Designing a minibinder for a LysR family substrate-binding domain

A lone tryptophan, set in a strand, is the most distinctive residue of this site, which also takes in helices and loops. The target is a LysR family substrate-binding domain-containing protein from Thermomonosporaceae, possibly just one domain of it, and the binder is a helical miniprotein of 77 residues.

Target sequence: MSAATRRTRRAAQTAPRLVVTAKPGVATDLLRRILDTYATQPDAPATEIVLSGFGEQATMVRDGRADLAIVGSPFDDKGLDVEPLLSEPRVAALPVRHELTHRTTLSCHDIADLPVPRCPTSSAAIYAYWSGRDIASARTEDGMDEASATGPTVYDSAQLLEAVALGQAVALIPRSLAQRNSRADIAYRPVQDASPYLLGIAWRAGIRSTPIARLVRTAIEITAAGSEGVPGRELSGV

Starting binder: DDDDDDDDDDDEFDREFRKARRASLFRSFRMLYKFYGPKYKFYASQGDWELLELLRREFRRERRELLRRYRDVFEED

Predicted starting complex, target first:
Amino acid sequence: MSAATRRTRRAAQTAPRLVVTAKPGVATDLLRRILDTYATQPDAPATEIVLSGFGEQATMVRDGRADLAIVGSPFDDKGLDVEPLLSEPRVAALPVRHELTHRTTLSCHDIADLPVPRCPTSSAAIYAYWSGRDIASARTEDGMDEASATGPTVYDSAQLLEAVALGQAVALIPRSLAQRNSRADIAYRPVQDASPYLLGIAWRAGIRSTPIARLVRTAIEITAAGSEGVPGRELSGV
Amino acid sequence: DDDDDDDDDDDEFDREFRKARRASLFRSFRMLYKFYGPKYKFYASQGDWELLELLRREFRRERRELLRRYRDVFEED
């Protein structure tokens, strides 16, 4: 078999591109690091990142528009396999003139009755999480009641931050989103009892694909090395 | 091509996921404690023993689910 024939055959049989979806921000930054490492591995297929908005990642994997997704908990994991990757604290994003900006740190109780941005695809559990009502101290009155929600509907992080800047809502967001979005019209405050923001990697349940398995392993190893072993790297954070 | 290649892919798939699942087990326990630790300290500082008991029940439930999810890792060894 000639070298030309082998080369032509190999080009015609190039492995399918893997499509990975994520929201803009920390999930995309993490995904880029994962894919850069993945690309150095033998026989790794080409990859493509597709950005998606709030609540879209799981659906895109289920309907085949993506092979994998970086997902934030909570989400509907029906039909998906998920491996956890990392966690980070959440902070309150406040209108810069909000009364709560006079405090250096907050609790979920402080924001429990304030308007919070809504995602149109939210379940009661997802709304409870993003409003800080997923912890017991915030649930003491009536639990999770979507009918009492008063915040604006938003479809992405940019709209969420604009709603906060306009004074329409207070938002409980990942610290990394706050770090990427320094704005004169928004103040950020730690929330001492807020549950963390959890990121994982998801794919369709039951798929047995070695390229996907290797990508998932790479993701776990990248995030394990960053948080596992170095004393002091796991800082006493917010 | 199709028949024998599928067997090799399954073995490689199992090896790759076994390695990943061991790393993920340690990570998942660390994430679990990182999630519940600050909550416990906060409620303890407030003297909210009823909320502490509810938190302990949630923690035990989540830990049990985590152990169940990774049962295959323990049985492999």

All structures and outcomes here are computed, and none has been confirmed by experiment. Each trial changes the template, meaning the best binder so far, and is compared with it.

Trial 1. If you change the binder's methionine 31 to phenylalanine, what outcome for binding would you anticipate?

Result: A predicted decline. Neither the starting binder nor this variant settles into a reliable position on the target, so contacts cannot explain why the aromatic ring fares worse than the flexible methionine. The starting binder remains the template.

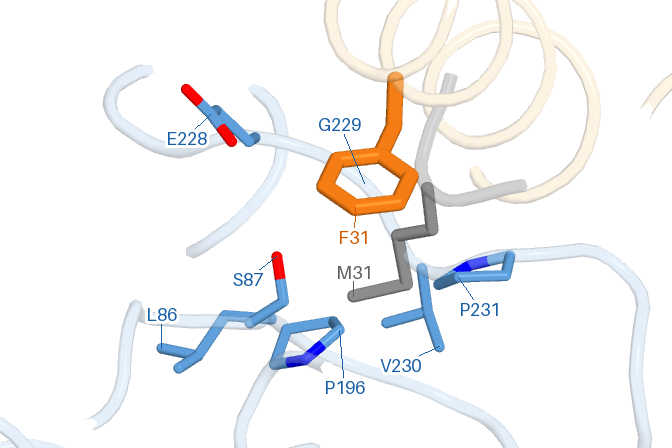
Methionine 31 to phenylalanine near target Leu86, Ser87 and Pro196, with the old side chain gray, the new one orange and target residues blue. Each close-up shows one of several predicted models, with close polar atoms joined by dashes; a bond that most other predictions lack is treated as absent in the text.

Trial 2. Rate glutamate 12 to arginine together with serine 24 to tyrosine: helps, hurts, or neutral?

Result: It hurts predicted binding. The pair reverses a charge and adds a large ring on the binder's first helix. Placement on the target is still uncertain, and neither change can be blamed individually. Both are dropped.

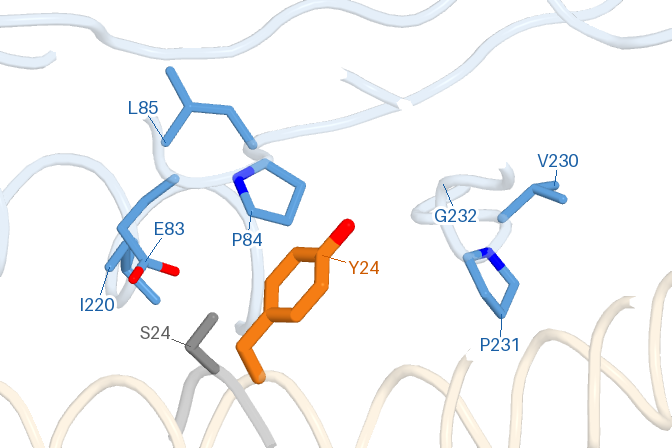
Serine 24 to tyrosine near target Glu83, Pro84 and Ile220.

Trial 3. Does phenylalanine 26 to tyrosine favour or disfavour binding?

Result: It does neither, as modelled. The change only adds a hydroxyl to a ring on the first helix, and there is still no dependable arrangement from which to read contacts. Phe26 stays.

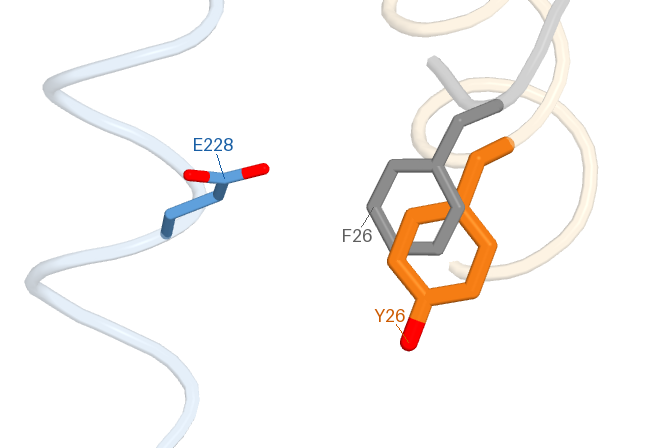
Phenylalanine 26 to tyrosine near target Glu228.

Trial 4. What is the binding consequence of phenylalanine 17 to methionine?

Result: Greatly enhanced predicted binding. The binder now takes up a defined position, with Met17 on its first helix resting against the target's Trp203 and Ala213. A flexible, unbranched hydrophobic chain may fit beside the tryptophan where a rigid ring cannot, although the old contacts are too uncertain to confirm this. The variant becomes the template.

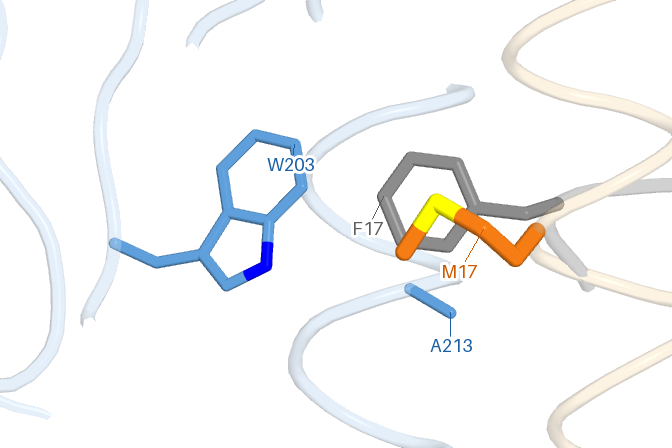
Phenylalanine 17 to methionine beside target Trp203 and Ala213, with the old binder laid onto the new pose.

Trial 5. Should the glutamate 65 to glycine variant bind worse than the template?

Result: No, it is expected to bind about the same. Glu65, on the binder's second helix, only grazes target Leu235, and glycine makes no lasting contact. Elsewhere, binder Met31 reaches target Ser227 and binder Leu32 reaches target Pro231, with no net benefit. Position 65 appears peripheral, and Glu65 stays.

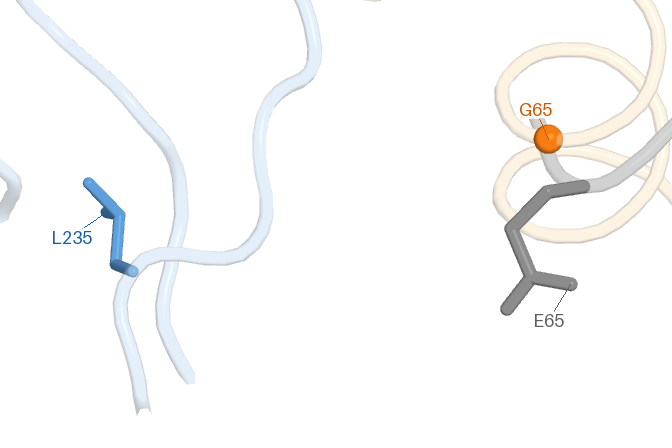
Glutamate 65 to glycine near target Leu235.

Trial 6. What would you anticipate from serine 24 to arginine?

Result: A large predicted decline. The binder's Ser24 hydrogen bonds to target Glu83 and lies against target Ile220. Arginine keeps the Ile220 contact but loses the hydrogen bond and, despite its charge, forms no salt bridge with Glu83. Binder Met17 gains contact with target Glu83 and Val216, but binder Phe13 and Arg27 lose hydrogen bonds to target Thr210 and Leu85. These losses along the helix suggest that a long side chain here disturbs how it sits. The change is dropped.

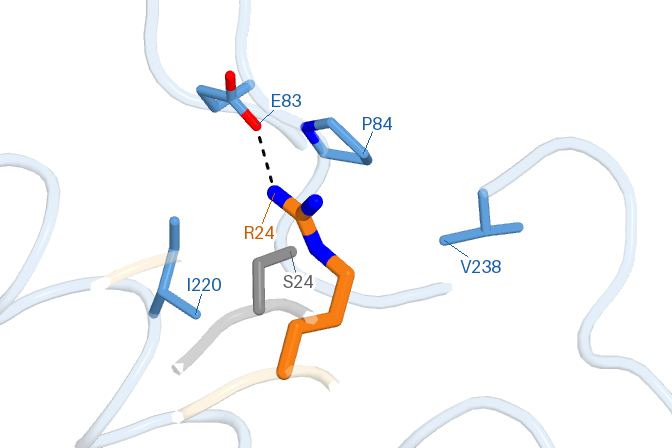
Serine 24 to arginine near target Glu83, Pro84 and Ile220.

Trial 7. Rate lysine 19 to tryptophan: helps, hurts, or neutral?

Result: Neutral in the prediction. Both side chains lean on target Arg217. The binder shifts, and its Ala20 loses contact with target Val216. Replacing a positive charge with an aromatic ring might seem attractive beside an arginine, but it reaches no new partner. Lys19 stays.

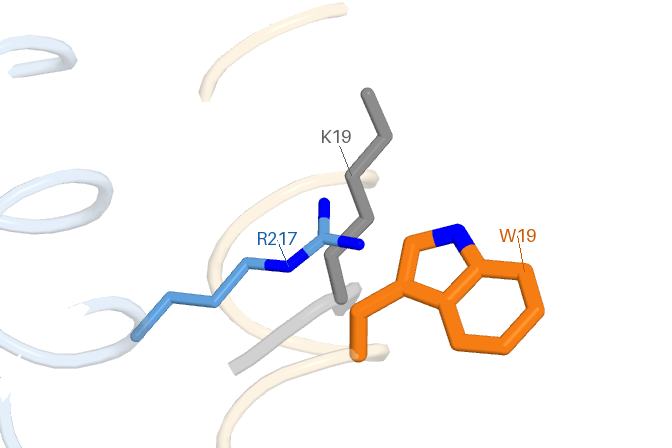
Lysine 19 to tryptophan beside target Arg217.

Trial 8. Does alanine 20 to phenylalanine favour or disfavour binding?

Result: It disfavours predicted binding. The binder's Ala20 sits against target Val216 and Arg217. Phenylalanine keeps these and also reaches Glu83, Trp203, Ala213 and Ile220. However, the binder moves, its Met17 leaves target Trp203, and its Glu16 leaves target Ala213. The ring probably crowds out its neighbours, showing that more contact at one position need not make a better interface. Ala20 stays.

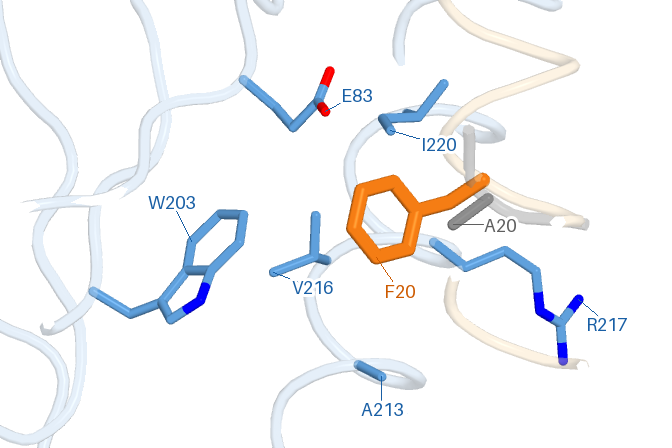
Alanine 20 to phenylalanine among target Trp203, Val216, Arg217 and Ile220.

Trial 9. What is the binding consequence of alanine 23 to isoleucine?

Result: Enhanced predicted binding. Alanine, on the binder's first helix, scarcely reaches Ile220 and Glu221 on a target helix, whereas isoleucine packs against both. The larger hydrophobic group plausibly fills a gap. As the binder shifts, its Asp10 gains a backbone hydrogen bond to target Arg208 and its Glu16 meets target Arg217, although its Ala20 leaves target Val216. Ile23 joins the template.

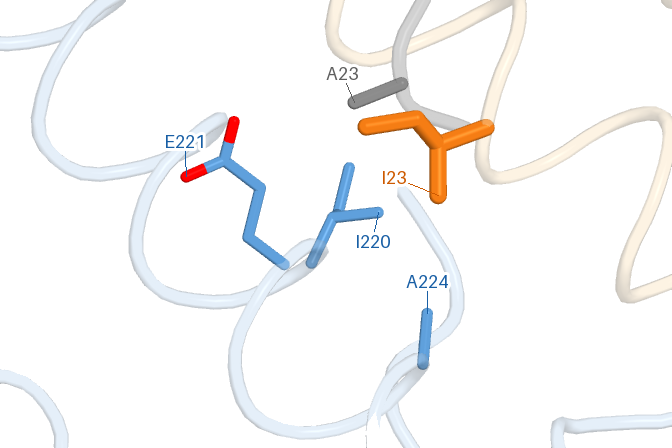
Alanine 23 to isoleucine near target Ile220, Glu221 and Ala224.

Trial 10. Should a variant combining serine 24 to tryptophan with phenylalanine 35 to methionine bind worse than the template?

Result: Yes, it is expected to bind worse. Tryptophan gives up the serine's contacts with target Glu83 and Ile220 and lies on Pro84 and Pro231 instead. Binder Phe35 rests on target Pro196, while methionine only brushes Val230. The binder shifts, and its Arg27 and Tyr70 lose hydrogen bonds to target Pro84 and Glu83. Crowding at 24 would agree with trial 6, but the lost stacking of a ring on proline could matter too. Neither change is kept.

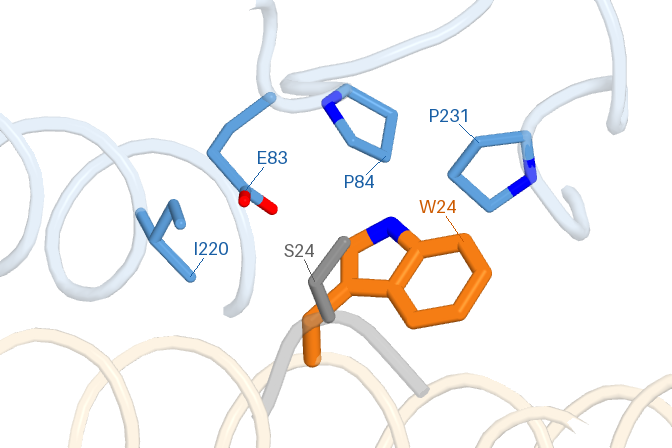
Serine 24 to tryptophan near target Glu83, Pro84, Ile220 and Pro231.

Trial 11. What would you anticipate from arginine 27 to leucine together with proline 38 to arginine?

Result: A predicted improvement. The binder's Arg27 hydrogen bonds to target Thr223 and the backbone of Pro84 and Leu85, and packs against Leu85 and Ala224. Leucine keeps only the Ala224 contact. Binder Pro38 has no stable partner, and arginine just skims target Pro89. Yet the binder resettles, bringing its Met31 onto target Ser87 and its Phe42 and Tyr43 onto target Asp193.

Leucine may spare the cost of burying a charge, and removing a proline may let the first helix lie better along the target. The trial cannot separate these explanations, and both changes enter the template.

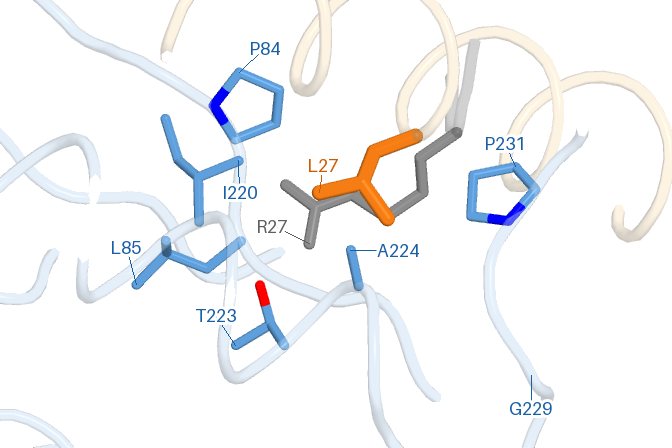
Arginine 27 to leucine near target Pro84, Leu85, Thr223 and Ala224.

Trial 12. Rate glycine 37 to aspartate: helps, hurts, or neutral?

Result: Neutral for predicted binding. This position on the first helix holds no steady contact with the target as either residue, so the new charge has no evident partner there. Gly37 stays.

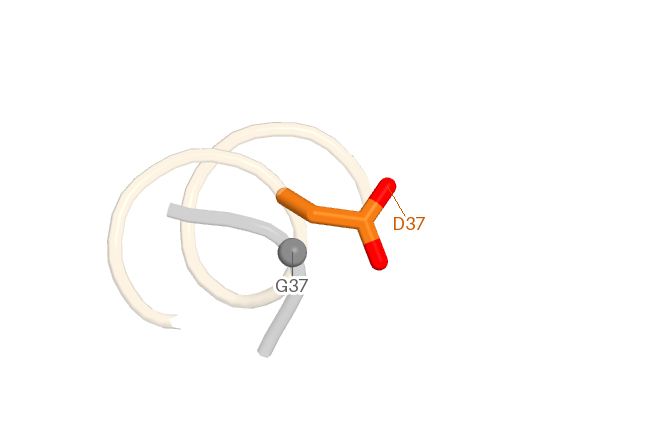
Glycine 37 to aspartate, with no target residue close enough to be drawn.

Trial 13. Does serine 24 to glycine, combined with lysine 39 to glutamine, favour or disfavour binding?

Result: It favours predicted binding. Glycine gives up the serine's hydrogen bond to target Glu83 and only lightly touches Glu83, Pro84 and Ile220. Binder Lys39 rests against target Asp193, whereas glutamine hydrogen bonds to that residue's backbone. The binder's Ala20, Leu27 and Tyr43 gain contact with target Val216, Ile220 and Ser137 respectively, while its Glu16 loses packing on target Arg217.

Removing the side chain at 24 may let the helix come closer, consistent with the poorer showing of every variant with a large residue there. The glutamine's hydrogen bond could equally contribute. Both changes are carried forward.

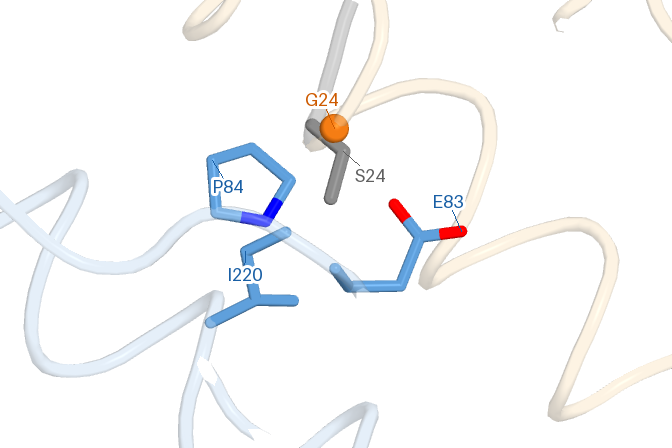
Serine 24 to glycine near target Glu83, Pro84 and Ile220.

Trial 14. What is the binding consequence of tyrosine 33 to aspartate together with glutamate 50 to arginine?

Result: Essentially unaltered predicted binding. Neither position, one on each binder helix, engages the target steadily before or after, which probably explains why such different chemistry has so little effect. The template is unchanged.

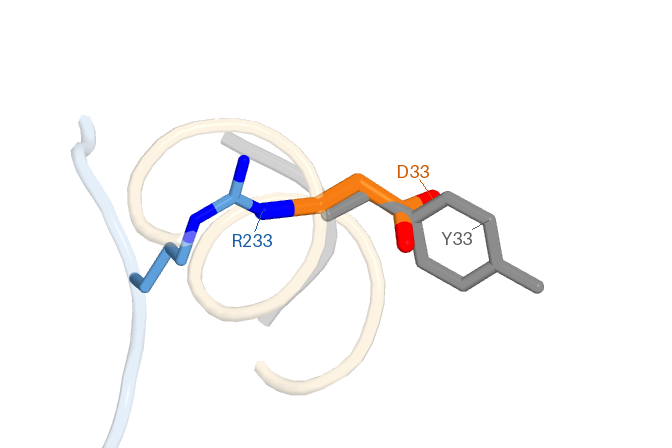
Tyrosine 33 to aspartate near target Arg233.

Trial 15. Should the phenylalanine 13 to tyrosine variant bind worse than the template?

Result: No, it is expected to bind about as well. Either ring lies against target Arg208, Ser209 and Ala213, with a backbone hydrogen bond to Thr210. Tyrosine trades packing on target Ile207 for a hydrogen bond to its backbone. Meanwhile, binder Asp10 loses its salt bridge with target Arg208, and binder Ala20 leaves target Val216. Gain and loss seem to cancel, and Phe13 stays.

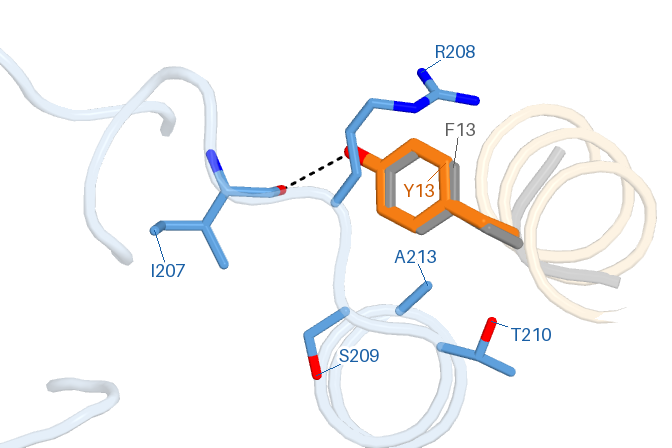
Phenylalanine 13 to tyrosine beside target Ile207, Arg208, Ser209, Thr210 and Ala213.

Trial 16. What would you anticipate from leucine 27 to methionine together with serine 28 to leucine?

Result: A large predicted decline. The binder's Leu27 bridges target Pro84, Ile220 and Ala224, while methionine abandons them for Leu85. Binder Ser28 barely reaches target Pro84, and leucine presses against it. Binder Met31 loses target Pro84 and Leu86, binder Ala20 loses target Val216, and binder Lys19 comes close to the like charge of target Arg217. Regained packing of binder Glu16 on Arg217 does not compensate. A poorer fit at 27, extra bulk at 28, or both may unseat the helix. Neither change is kept.

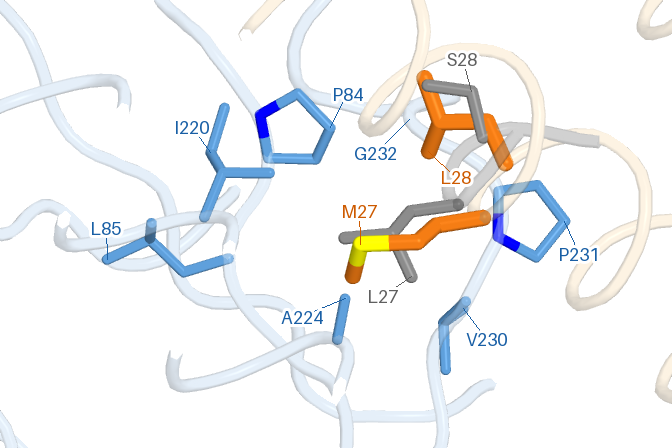
Leucine 27 to methionine and serine 28 to leucine near target Pro84, Leu85, Ile220 and Ala224.

The best design overall is the template from trial 13, which differs from the start by Met17, Ile23, Gly24, Leu27, Arg38 and Gln39. It is predicted to bind far better than the starting binder, with a confidently modelled interface.

Final binder: DDDDDDDDDDDEFDREMRKARRIGLFLSFRMLYKFYGRQYKFYASQGDWELLELLRREFRRERRELLRRYRDVFEED

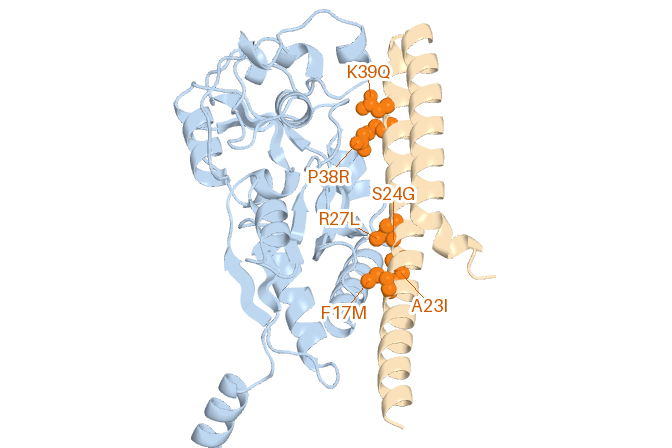
The final complex, with the target pale blue, the binder pale orange and side chains that differ from the start as orange spheres.

For this target, the predictions favour a long first helix with well-fitted hydrophobic side chains. The clearest preferences are a flexible methionine at binder position 17, against target Trp203 and Ala213, and isoleucine at 23, against target Ile220 and Glu221. Either phenylalanine or tyrosine serves at 13, and positions 20 and 24 do best small. Leu27, Arg38, Gly24 and Gln39 belong to successful pairs, so their individual worth is uncertain. Binder Met31 and Phe35 extend the packing to target Leu86 and Pro196.

Charged residues border this core in the model. The binder's Asp10 and Asp14 pair with target Arg208, its Glu12 with Arg214, its Glu16 with Arg217, and its Arg21 with Glu83. On the second helix, binder Leu51, Leu54 and Leu55 cover target Ala136, Glu58 pairs with target Arg139, and Tyr70 hydrogen bonds to target Glu83. No trial tests these partnerships in isolation.

The predictions argue against bulk at binder positions 20 and 24, phenylalanine at 17, and Met27 combined with Leu28. They show little to gain from the changes tried at 19 or at positions with little or no target contact, such as 33, 37, 50 and 65.